# Substitutions in an antibody Fv against a Providencia HTH domain-containing protein

The starting design was an antibody Fv modelled against a largely helical stretch of an HTH (helix-turn-helix) domain-containing protein from Providencia.

Target: MLPTNRKYDRMAMRLSALITRLMAGESLVLSCLAQEFNVSERTLQRDLRERLAYLGVEGRQGCYRLPINTLKAYRDKKMFLPL

Starting Fv: VH: QVQLPESGPRLVKPSETLSLTCSVSGESISPDSPLWTWIRQHPGKGLEWIGNIFFIGAATYSPSLKTRLTISIDTSKNQFYLRLNSATAADTAVYYCARLGVTEIGGITFDAGIDVWGQGTTVTVSS VL: DIVMTQSPLSLPVTPGEPASISCRSSQSLLHSDGYSYLDWYLQKPGQSPQLLIYLASNRFSGVPDRFSGSGSGTYFTLKISRVEAEDVGVYYCMQSSHLTDTFGQGTKVEIK

Here is the predicted structure of the unmutated complex.
Amino acid sequence: MLPTNRKYDRMAMRLSALITRLMAGESLVLSCLAQEFNVSERTLQRDLRERLAYLGVEGRQGCYRLPINTLKAYRDKKMFLPL
Amino acid sequence: QVQLPESGPRLVKPSETLSLTCSVSGESISPDSPLWTWIRQHPGKGLEWIGNIFFIGAATYSPSLKTRLTISIDTSKNQFYLRLNSATAADTAVYYCARLGVTEIGGITFDAGIDVWGQGTTVTVSS
Amino acid sequence: DIVMTQSPLSLPVTPGEPASISCRSSQSLLHSDGYSYLDWYLQKPGQSPQLLIYLASNRFSGVPDRFSGSGSGTYFTLKISRVEAEDVGVYYCMQSSHLTDTFGQGTKVEIK
């Protein structure tokens, strides 16, 4: 295991956790998640608005979730998301 | 070690599509990859951010270019791409591909700093 | 869009002397997490830009310690404690605190 892979392993695991919680219908609070993952709130904002933009996450004032119609569409298809 | 050579046609006619390729070497585009970036520089002018893309094809665009702009990625080729439709002389520039770095300060991870840049390729839009 | 304004736009320098470049933003770059996402880049003649400073004050790996960054919110400064001949080029600030990234217009540093 090379030391340089540690950052990338943490990112993939972080992103998977965000997807799992969003698909469960959870509202994500950036300040709480920043503490949990040891990343800046800006990084989490980038995760949700850029890295995971394809999910259709909506949010304001540091709080993010999947819109109910989007969540229903994913659940009706029983899709596994990439990552 | 990471290198980002740009390639594509250097002369584009007005109204045609400007298309560029960034070939990533020295690392793989993967779920753990940082964001990949396009930036341009007009003759005698400063730098302008164009957009970012993540490995699964999620892209963010500059508002001034958004209506004409597509950034895409092909992980099997380890490449990402710039397409700018309806080119005009105002799109004449040096185009760079680049990487938004990931760093750690005091145990906290940040997306901060464009830490790897391609050599740049000049694209001229002219009749 | 966030406007980044650099001053001066042209900076003739004498080797061995200090130099200072400022960057001002039209809106605060202080994110709700307490950090200002402001970078400094140097583009040497004929070269691609290179990262000098990130997060206002953090020196990128391999950048000489004569370069230092400071500031928060709307006003930022890059200082070179003792200018060397290889420091010539165009310096850019860039913000990434907001949804879109914005560069300053550049400061050309050249030897008198």

Numbering runs sequentially along each chain. HC and LC mark the binder's heavy and light chains, and unprefixed residues belong to the target. All structures and binding outcomes here were computed, with no experiment behind them.

HC CDR3 lay along the Asn38–Ser40 loop and reached Arg10, Arg46 and Arg51. HC CDR1 sat by Tyr8 and Ala12, while HC CDR2 met Leu15, Glu50 and Tyr54. LC CDR1 and CDR3 gathered around Arg42. Each variant was made from the best design so far, the incumbent, and compared with it.

## LC H31D

LC His31, in CDR1, rested against Glu41 and Arg42 and hydrogen-bonded to Gln45. If tested, H31D should come out ahead of the starting design, according to the prediction. It became the incumbent.

The aspartate only grazed those residues, but contacts shifted elsewhere. LC Asp101 gained a salt bridge to Arg46, and the LC Ser97 backbone a hydrogen bond to Arg42. Meanwhile HC Leu35 lost Arg46, HC Asp111 lost its salt bridge there, and LC Asp33 lost its bond to the Arg42 backbone. Extra negative charge may have suited this arginine-rich face, though no single contact explained the gain.

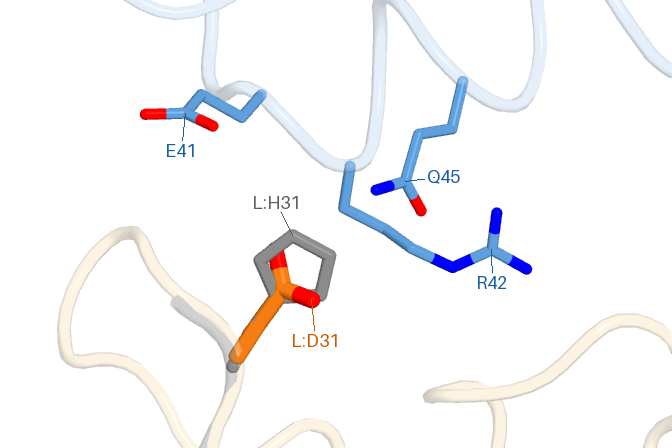
LC H31D beside Glu41, Arg42 and Gln45, with the old side chain gray, the new one orange and target residues blue. The close-ups each come from a single predicted structure, whose polar contacts are dashed; the text counts only contacts that most of the models share.

## LC Y37D

LC Tyr37, in CDR1, hydrogen-bonded to Ser40 and lay against Arg42. Y37D was predicted to be strongly unfavorable for binding. The variant could not be placed reliably on the target. Aspartate probably lacked both the reach to Ser40 and a flat ring to support the arginine.

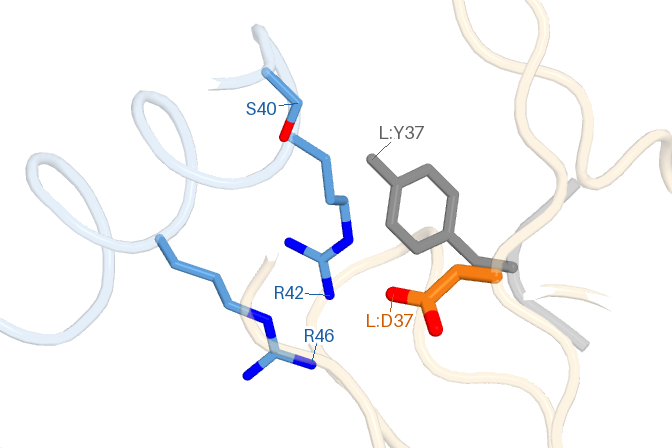
LC Y37D with Ser40, Arg42 and Arg46.

## HC F54Q

HC Phe54, in CDR2, nestled against Met11, Leu15 and Arg51. Put simply, F54Q made the modelled binder stick much less tightly. No dependable pose emerged, plausibly because a flexible polar amide was a poor replacement for an aromatic ring on this greasy patch.

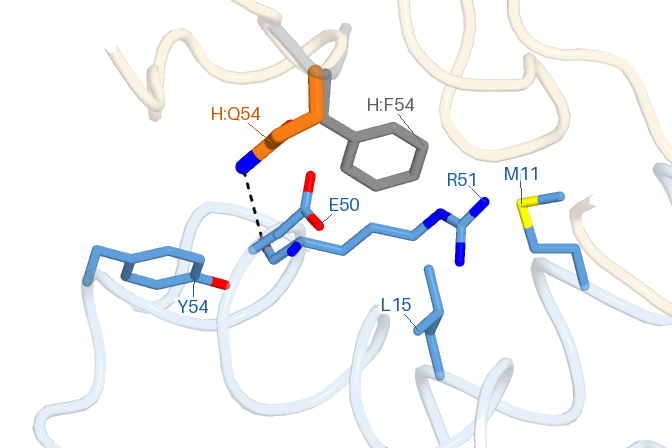
HC F54Q with Met11, Leu15, Arg51 and neighboring target residues.

## HC T109K

HC Thr109, in CDR3, formed backbone-to-backbone hydrogen bonds with Asn38 and Ser40 and touched Val39. With T109K, the predicted interaction suffered badly, and the binding geometry became uncertain. Threonine favors an extended backbone suited to such pairing. Lysine may have loosened it while bringing positive charge near Arg10 and Arg14.

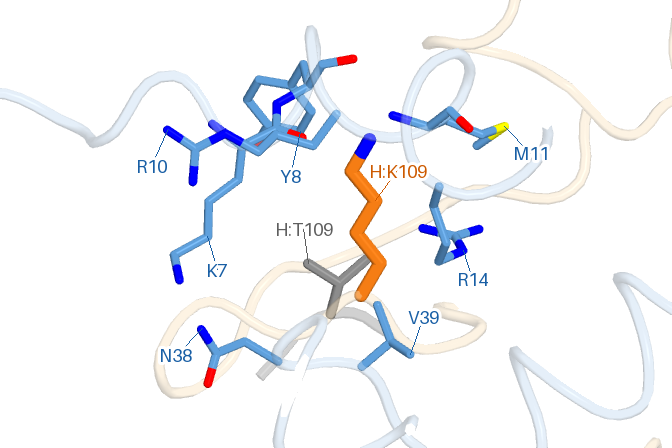
HC T109K overlaid on the earlier pose, near Arg10, Arg14, Asn38 and Val39.

## LC S32D

LC Ser32, in CDR1, hydrogen-bonded to Glu41. The computed outcome of S32D was a large loss of binding, with no trustworthy placement. The likely cause was replacing a hydrogen-bond donor with a carboxylate that would repel the glutamate.

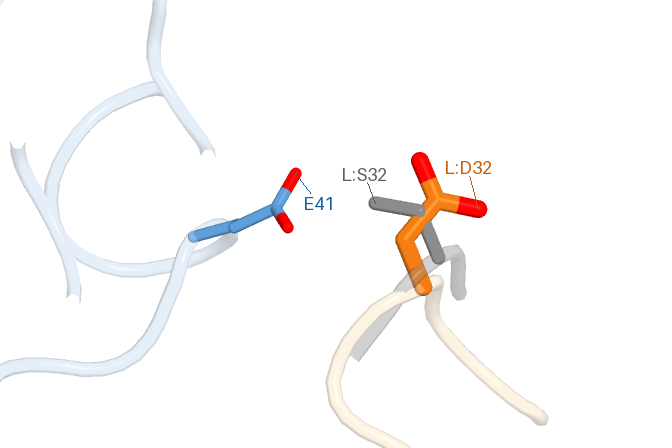
LC S32D beside Glu41.

## LC D33L

LC Asp33, also in CDR1, only brushed Ser40, Glu41 and Arg42. If tested, D33L would be expected to fall far behind the incumbent. Its pose was unresolved. Such faint contacts did not explain the drop, although the aspartate may have helped shape the loop or complement the nearby positive charge.

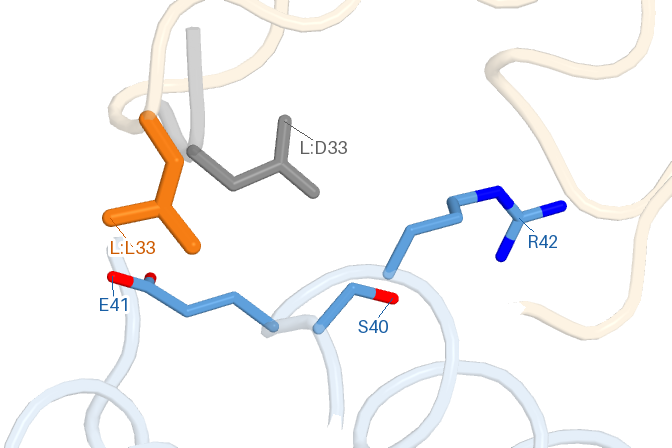
LC D33L overlaid on the earlier pose, near Ser40, Glu41 and Arg42.

## HC L100P

HC Leu100, near the start of CDR3, leaned on Arg46. L100P was highly unfavorable for predicted binding and left no credible pose. Proline probably gave up leucine's fit against the arginine, and it may also have distorted the base of the loop.

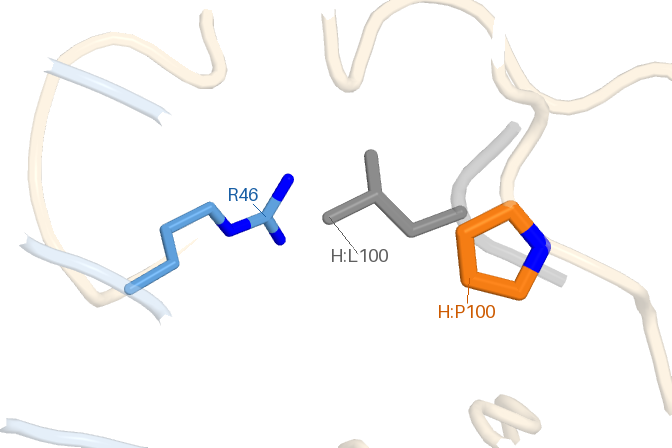
HC L100P beside Arg46.

## HC D32H

HC Asp32, in CDR1, hydrogen-bonded to the backbone of Ala12. In short, D32H was predicted to make the Fv hold on far more weakly. The model did not settle on a binding mode. A compact carboxylate accepts a backbone hydrogen bond well, and the bulkier ring probably could not reproduce that geometry.

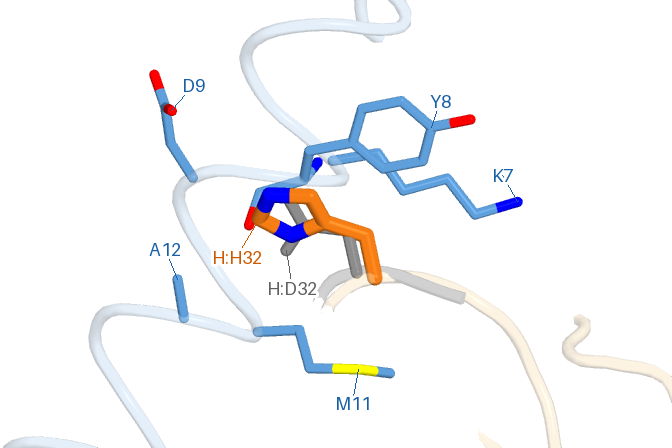
HC D32H with Tyr8, Asp9, Met11 and Ala12.

## HC L100I

This substitution gave HC Leu100, the residue against Arg46, a side chain of the same size. The modelled interaction suffered severely with L100I, and no reliable pose was found. Since isoleucine and proline are both nonpolar, greasiness was apparently not enough. The site seemed to need leucine's shape, which branches farther from the backbone.

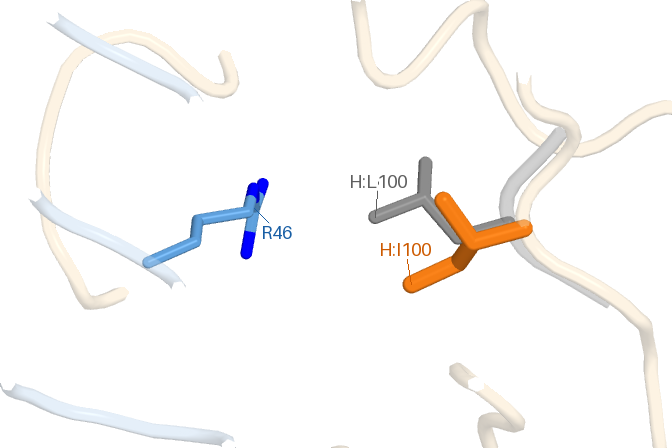
HC L100I overlaid on the earlier pose, next to Arg46.

## LC Y37E

Here LC Tyr37, the partner of Ser40 and Arg42, became glutamate. The predicted result of Y37E was a steep loss of binding, again without a convincing placement. The longer acid did not rescue the site, suggesting that the ring and its hydroxyl mattered more than a charge opposite Arg42.

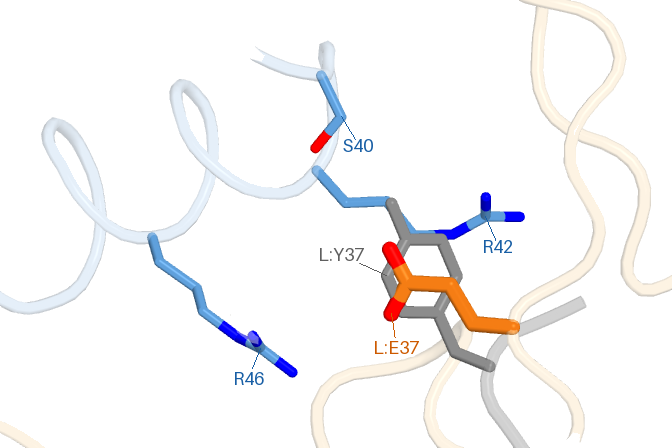
LC Y37E with Ser40, Arg42 and Arg46.

## HC D111I

HC Asp111, in CDR3, formed a salt bridge with Arg51, touched Thr43 and Arg46, and hydrogen-bonded to Thr43 through its backbone. Going by the model, D111I should trail the incumbent by a wide margin. Its position on the target was uncertain. Isoleucine could not form the salt bridge and probably left the neighboring arginines without a countercharge.

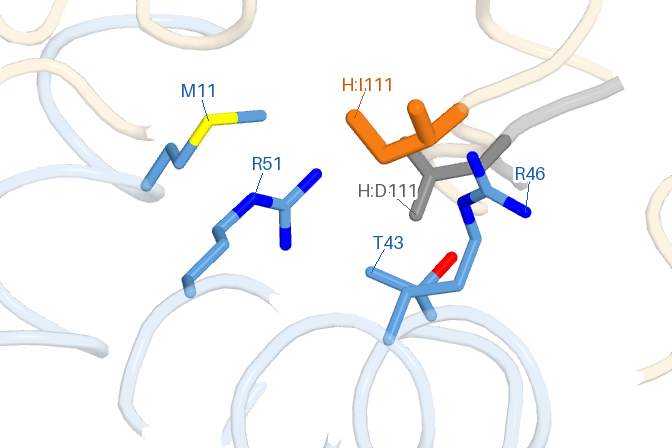
HC D111I among Met11, Thr43, Arg46 and Arg51.

## HC D32Y

HC Asp32, with its bond to the Ala12 backbone, was this time changed to tyrosine. D32Y was unfavorable for computed binding. The ring lay against Tyr8 and Ala12, but the hydrogen bond was gone. That packing may have softened the loss relative to histidine, yet neither ring matched aspartate.

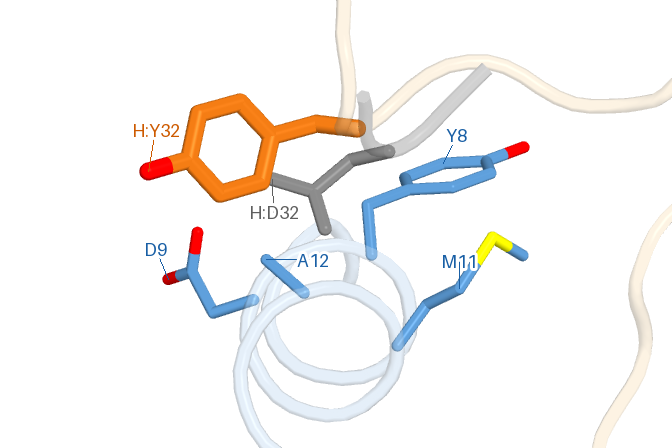
HC D32Y with Tyr8, Asp9, Met11 and Ala12.

## HC I108N

HC Ile108, in CDR3, sat against Asn38 and Val39. Simply put, I108N made the binder stick much less tightly in the prediction.

Asparagine kept only Asn38. HC Thr109 also lost Val39, HC Asp111 lost its backbone bond to Thr43, and HC Phe54 lost Met11, while LC Asp33 gained contact with Ser40. Hydrophobic packing on Val39 seemed to help seat the whole loop.

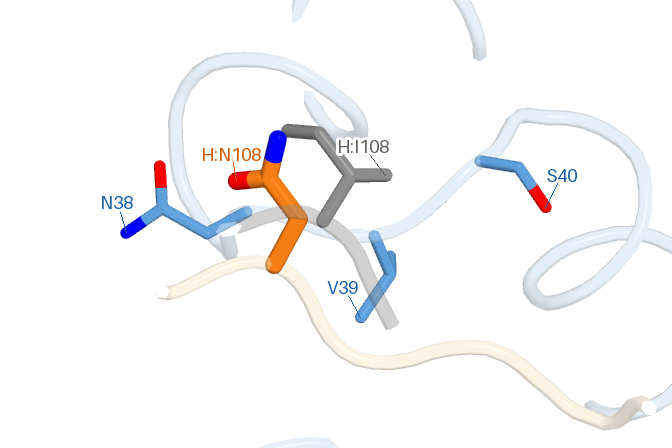
HC I108N with Asn38, Val39 and Ser40.

## HC E104S

HC Glu104, in CDR3, had bridged to Arg10 at the start but only skimmed Lys7 in the incumbent. The predicted interaction suffered with E104S.

Serine made no lasting target contact. The HC Thr109 backbone gained a bond to Thr43, while HC Thr60 lost its packing against Glu50. Even a loosely placed acid may have been useful near Lys7 and Arg10.

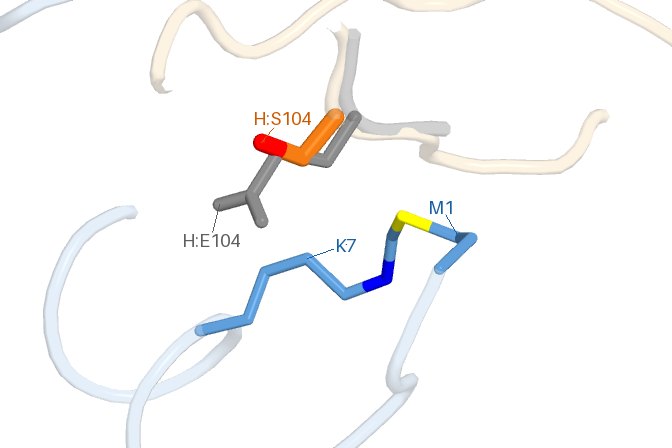
HC E104S with Met1 and Lys7.

## HC L35T

HC Leu35, in CDR1, rested on Arg51. The outcome of L35T was a large loss of modelled binding, and the variant had no well-defined pose. Threonine, shorter and more polar, probably could not cover the arginine's aliphatic stem.

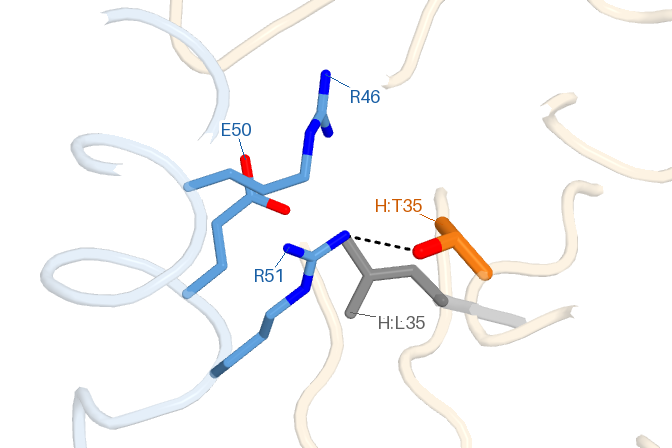
HC L35T with Arg46, Glu50 and Arg51.

## HC P31Y

HC Pro31, in CDR1, made only glancing contact with Met11 and Ala12. If tested, P31Y would be expected to come out behind the incumbent.

Tyrosine settled against Ala12 and HC Leu35 picked up Glu50, but HC Asp32 lost its bond to the Ala12 backbone. Proline's rigidity may have been holding its neighbor in position.

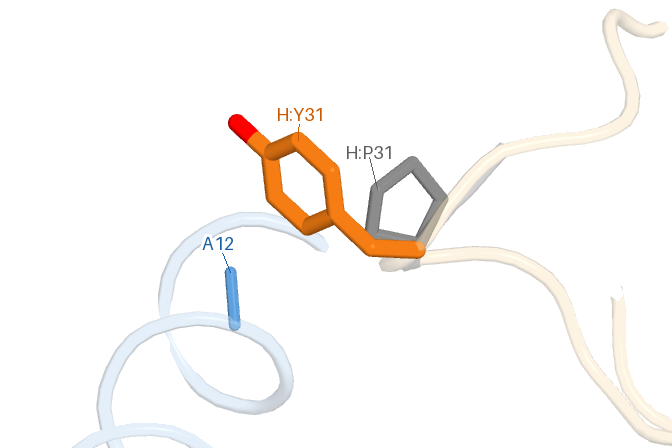
HC P31Y beside Ala12.

## HC P31S

The same HC Pro31, at the edge of Met11 and Ala12, was next replaced with serine. P31S was predicted to be unfavorable for binding.

Serine had no persistent target contact. HC Asp32 now touched Lys7, and HC Ser33 touched Met11 and bonded to Arg51 through its backbone. The bond from HC Asp32 to Ala12 vanished again, so both large and small replacements pointed to a loop-shaping role for proline.

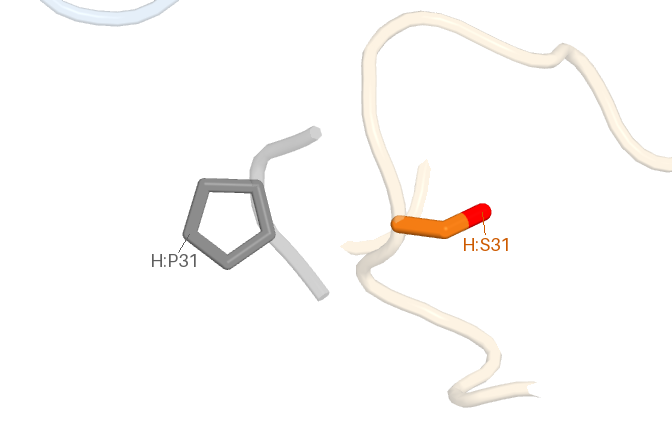
HC P31S with the earlier binder overlaid on the new pose and no target residue close enough to draw.

## LC T100P

LC Thr100, in CDR3, had no steady contact with the target. Put simply, T100P made the modelled binder stick more tightly, and it became the incumbent.

Proline made no steady contact either. The LC His98 backbone bond to Arg42 and the LC Asp101 salt bridge to Arg46 were both lost, so the contacts did not explain the gain. Stiffening of the loop was one possibility.

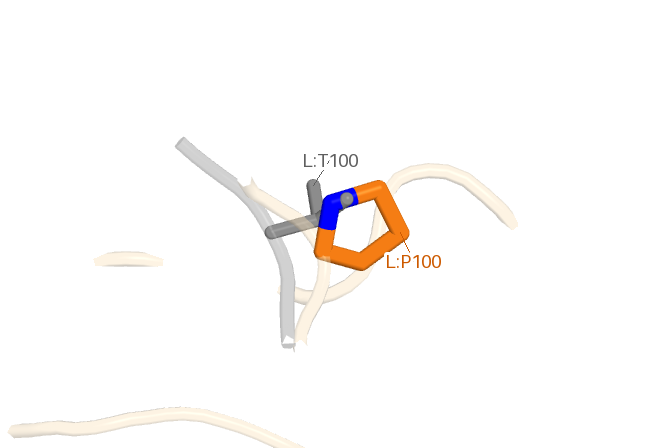
LC T100P, with no target residue close enough to draw.

## The overall best design

The best design carried LC H31D and LC T100P. It was predicted to bind far better than the start, although confidence in its interface was only moderate.

Final Fv: VH: QVQLPESGPRLVKPSETLSLTCSVSGESISPDSPLWTWIRQHPGKGLEWIGNIFFIGAATYSPSLKTRLTISIDTSKNQFYLRLNSATAADTAVYYCARLGVTEIGGITFDAGIDVWGQGTTVTVSS VL: DIVMTQSPLSLPVTPGEPASISCRSSQSLLDSDGYSYLDWYLQKPGQSPQLLIYLASNRFSGVPDRFSGSGSGTYFTLKISRVEAEDVGVYYCMQSSHLPDTFGQGTKVEIK

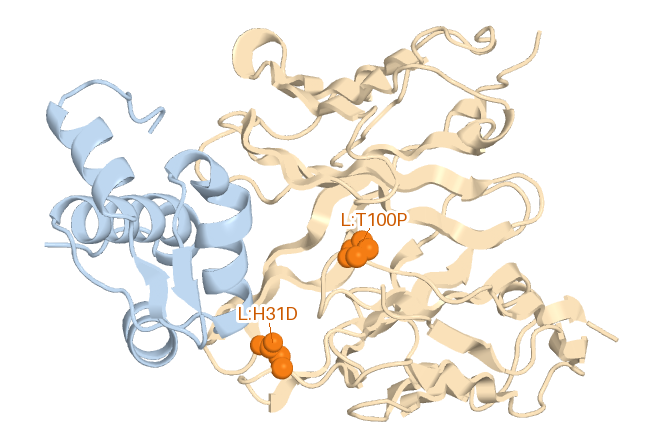
The whole final complex, with the target pale blue, the binder pale orange and side chains that differ from the start as orange spheres.

## What this target wants from a binder

The predictions favored an HC CDR3 that gripped the Asn38–Ser40 loop, with hydrophobic HC Ile108 against Val39 and HC Thr109 pairing backbone to backbone. They favored an acid at HC 111 for Arg51 and another at HC 104 near Lys7 and Arg10. The arginines also appeared to want packing partners: HC Leu100 for Arg46, HC Leu35 for Arg51 and LC Tyr37 for Arg42.

Elsewhere, the models preferred aromatic HC Phe54 over Met11 and Leu15, a small hydrogen-bond donor at LC 32 facing Glu41, and HC Pro31 beside an HC Asp32 bonded to the Ala12 backbone. Aspartate at LC 31 and LC 33 and proline at LC 100 were favored despite little or no direct contact.

The predictions argued against polar replacements for the hydrophobic contacts, lysine at HC 109, and even isoleucine for leucine at HC 100. Negative charge suited this basic surface only in some places, and was best avoided where it displaced LC Tyr37 or took over the hydrogen-bonding position opposite Glu41.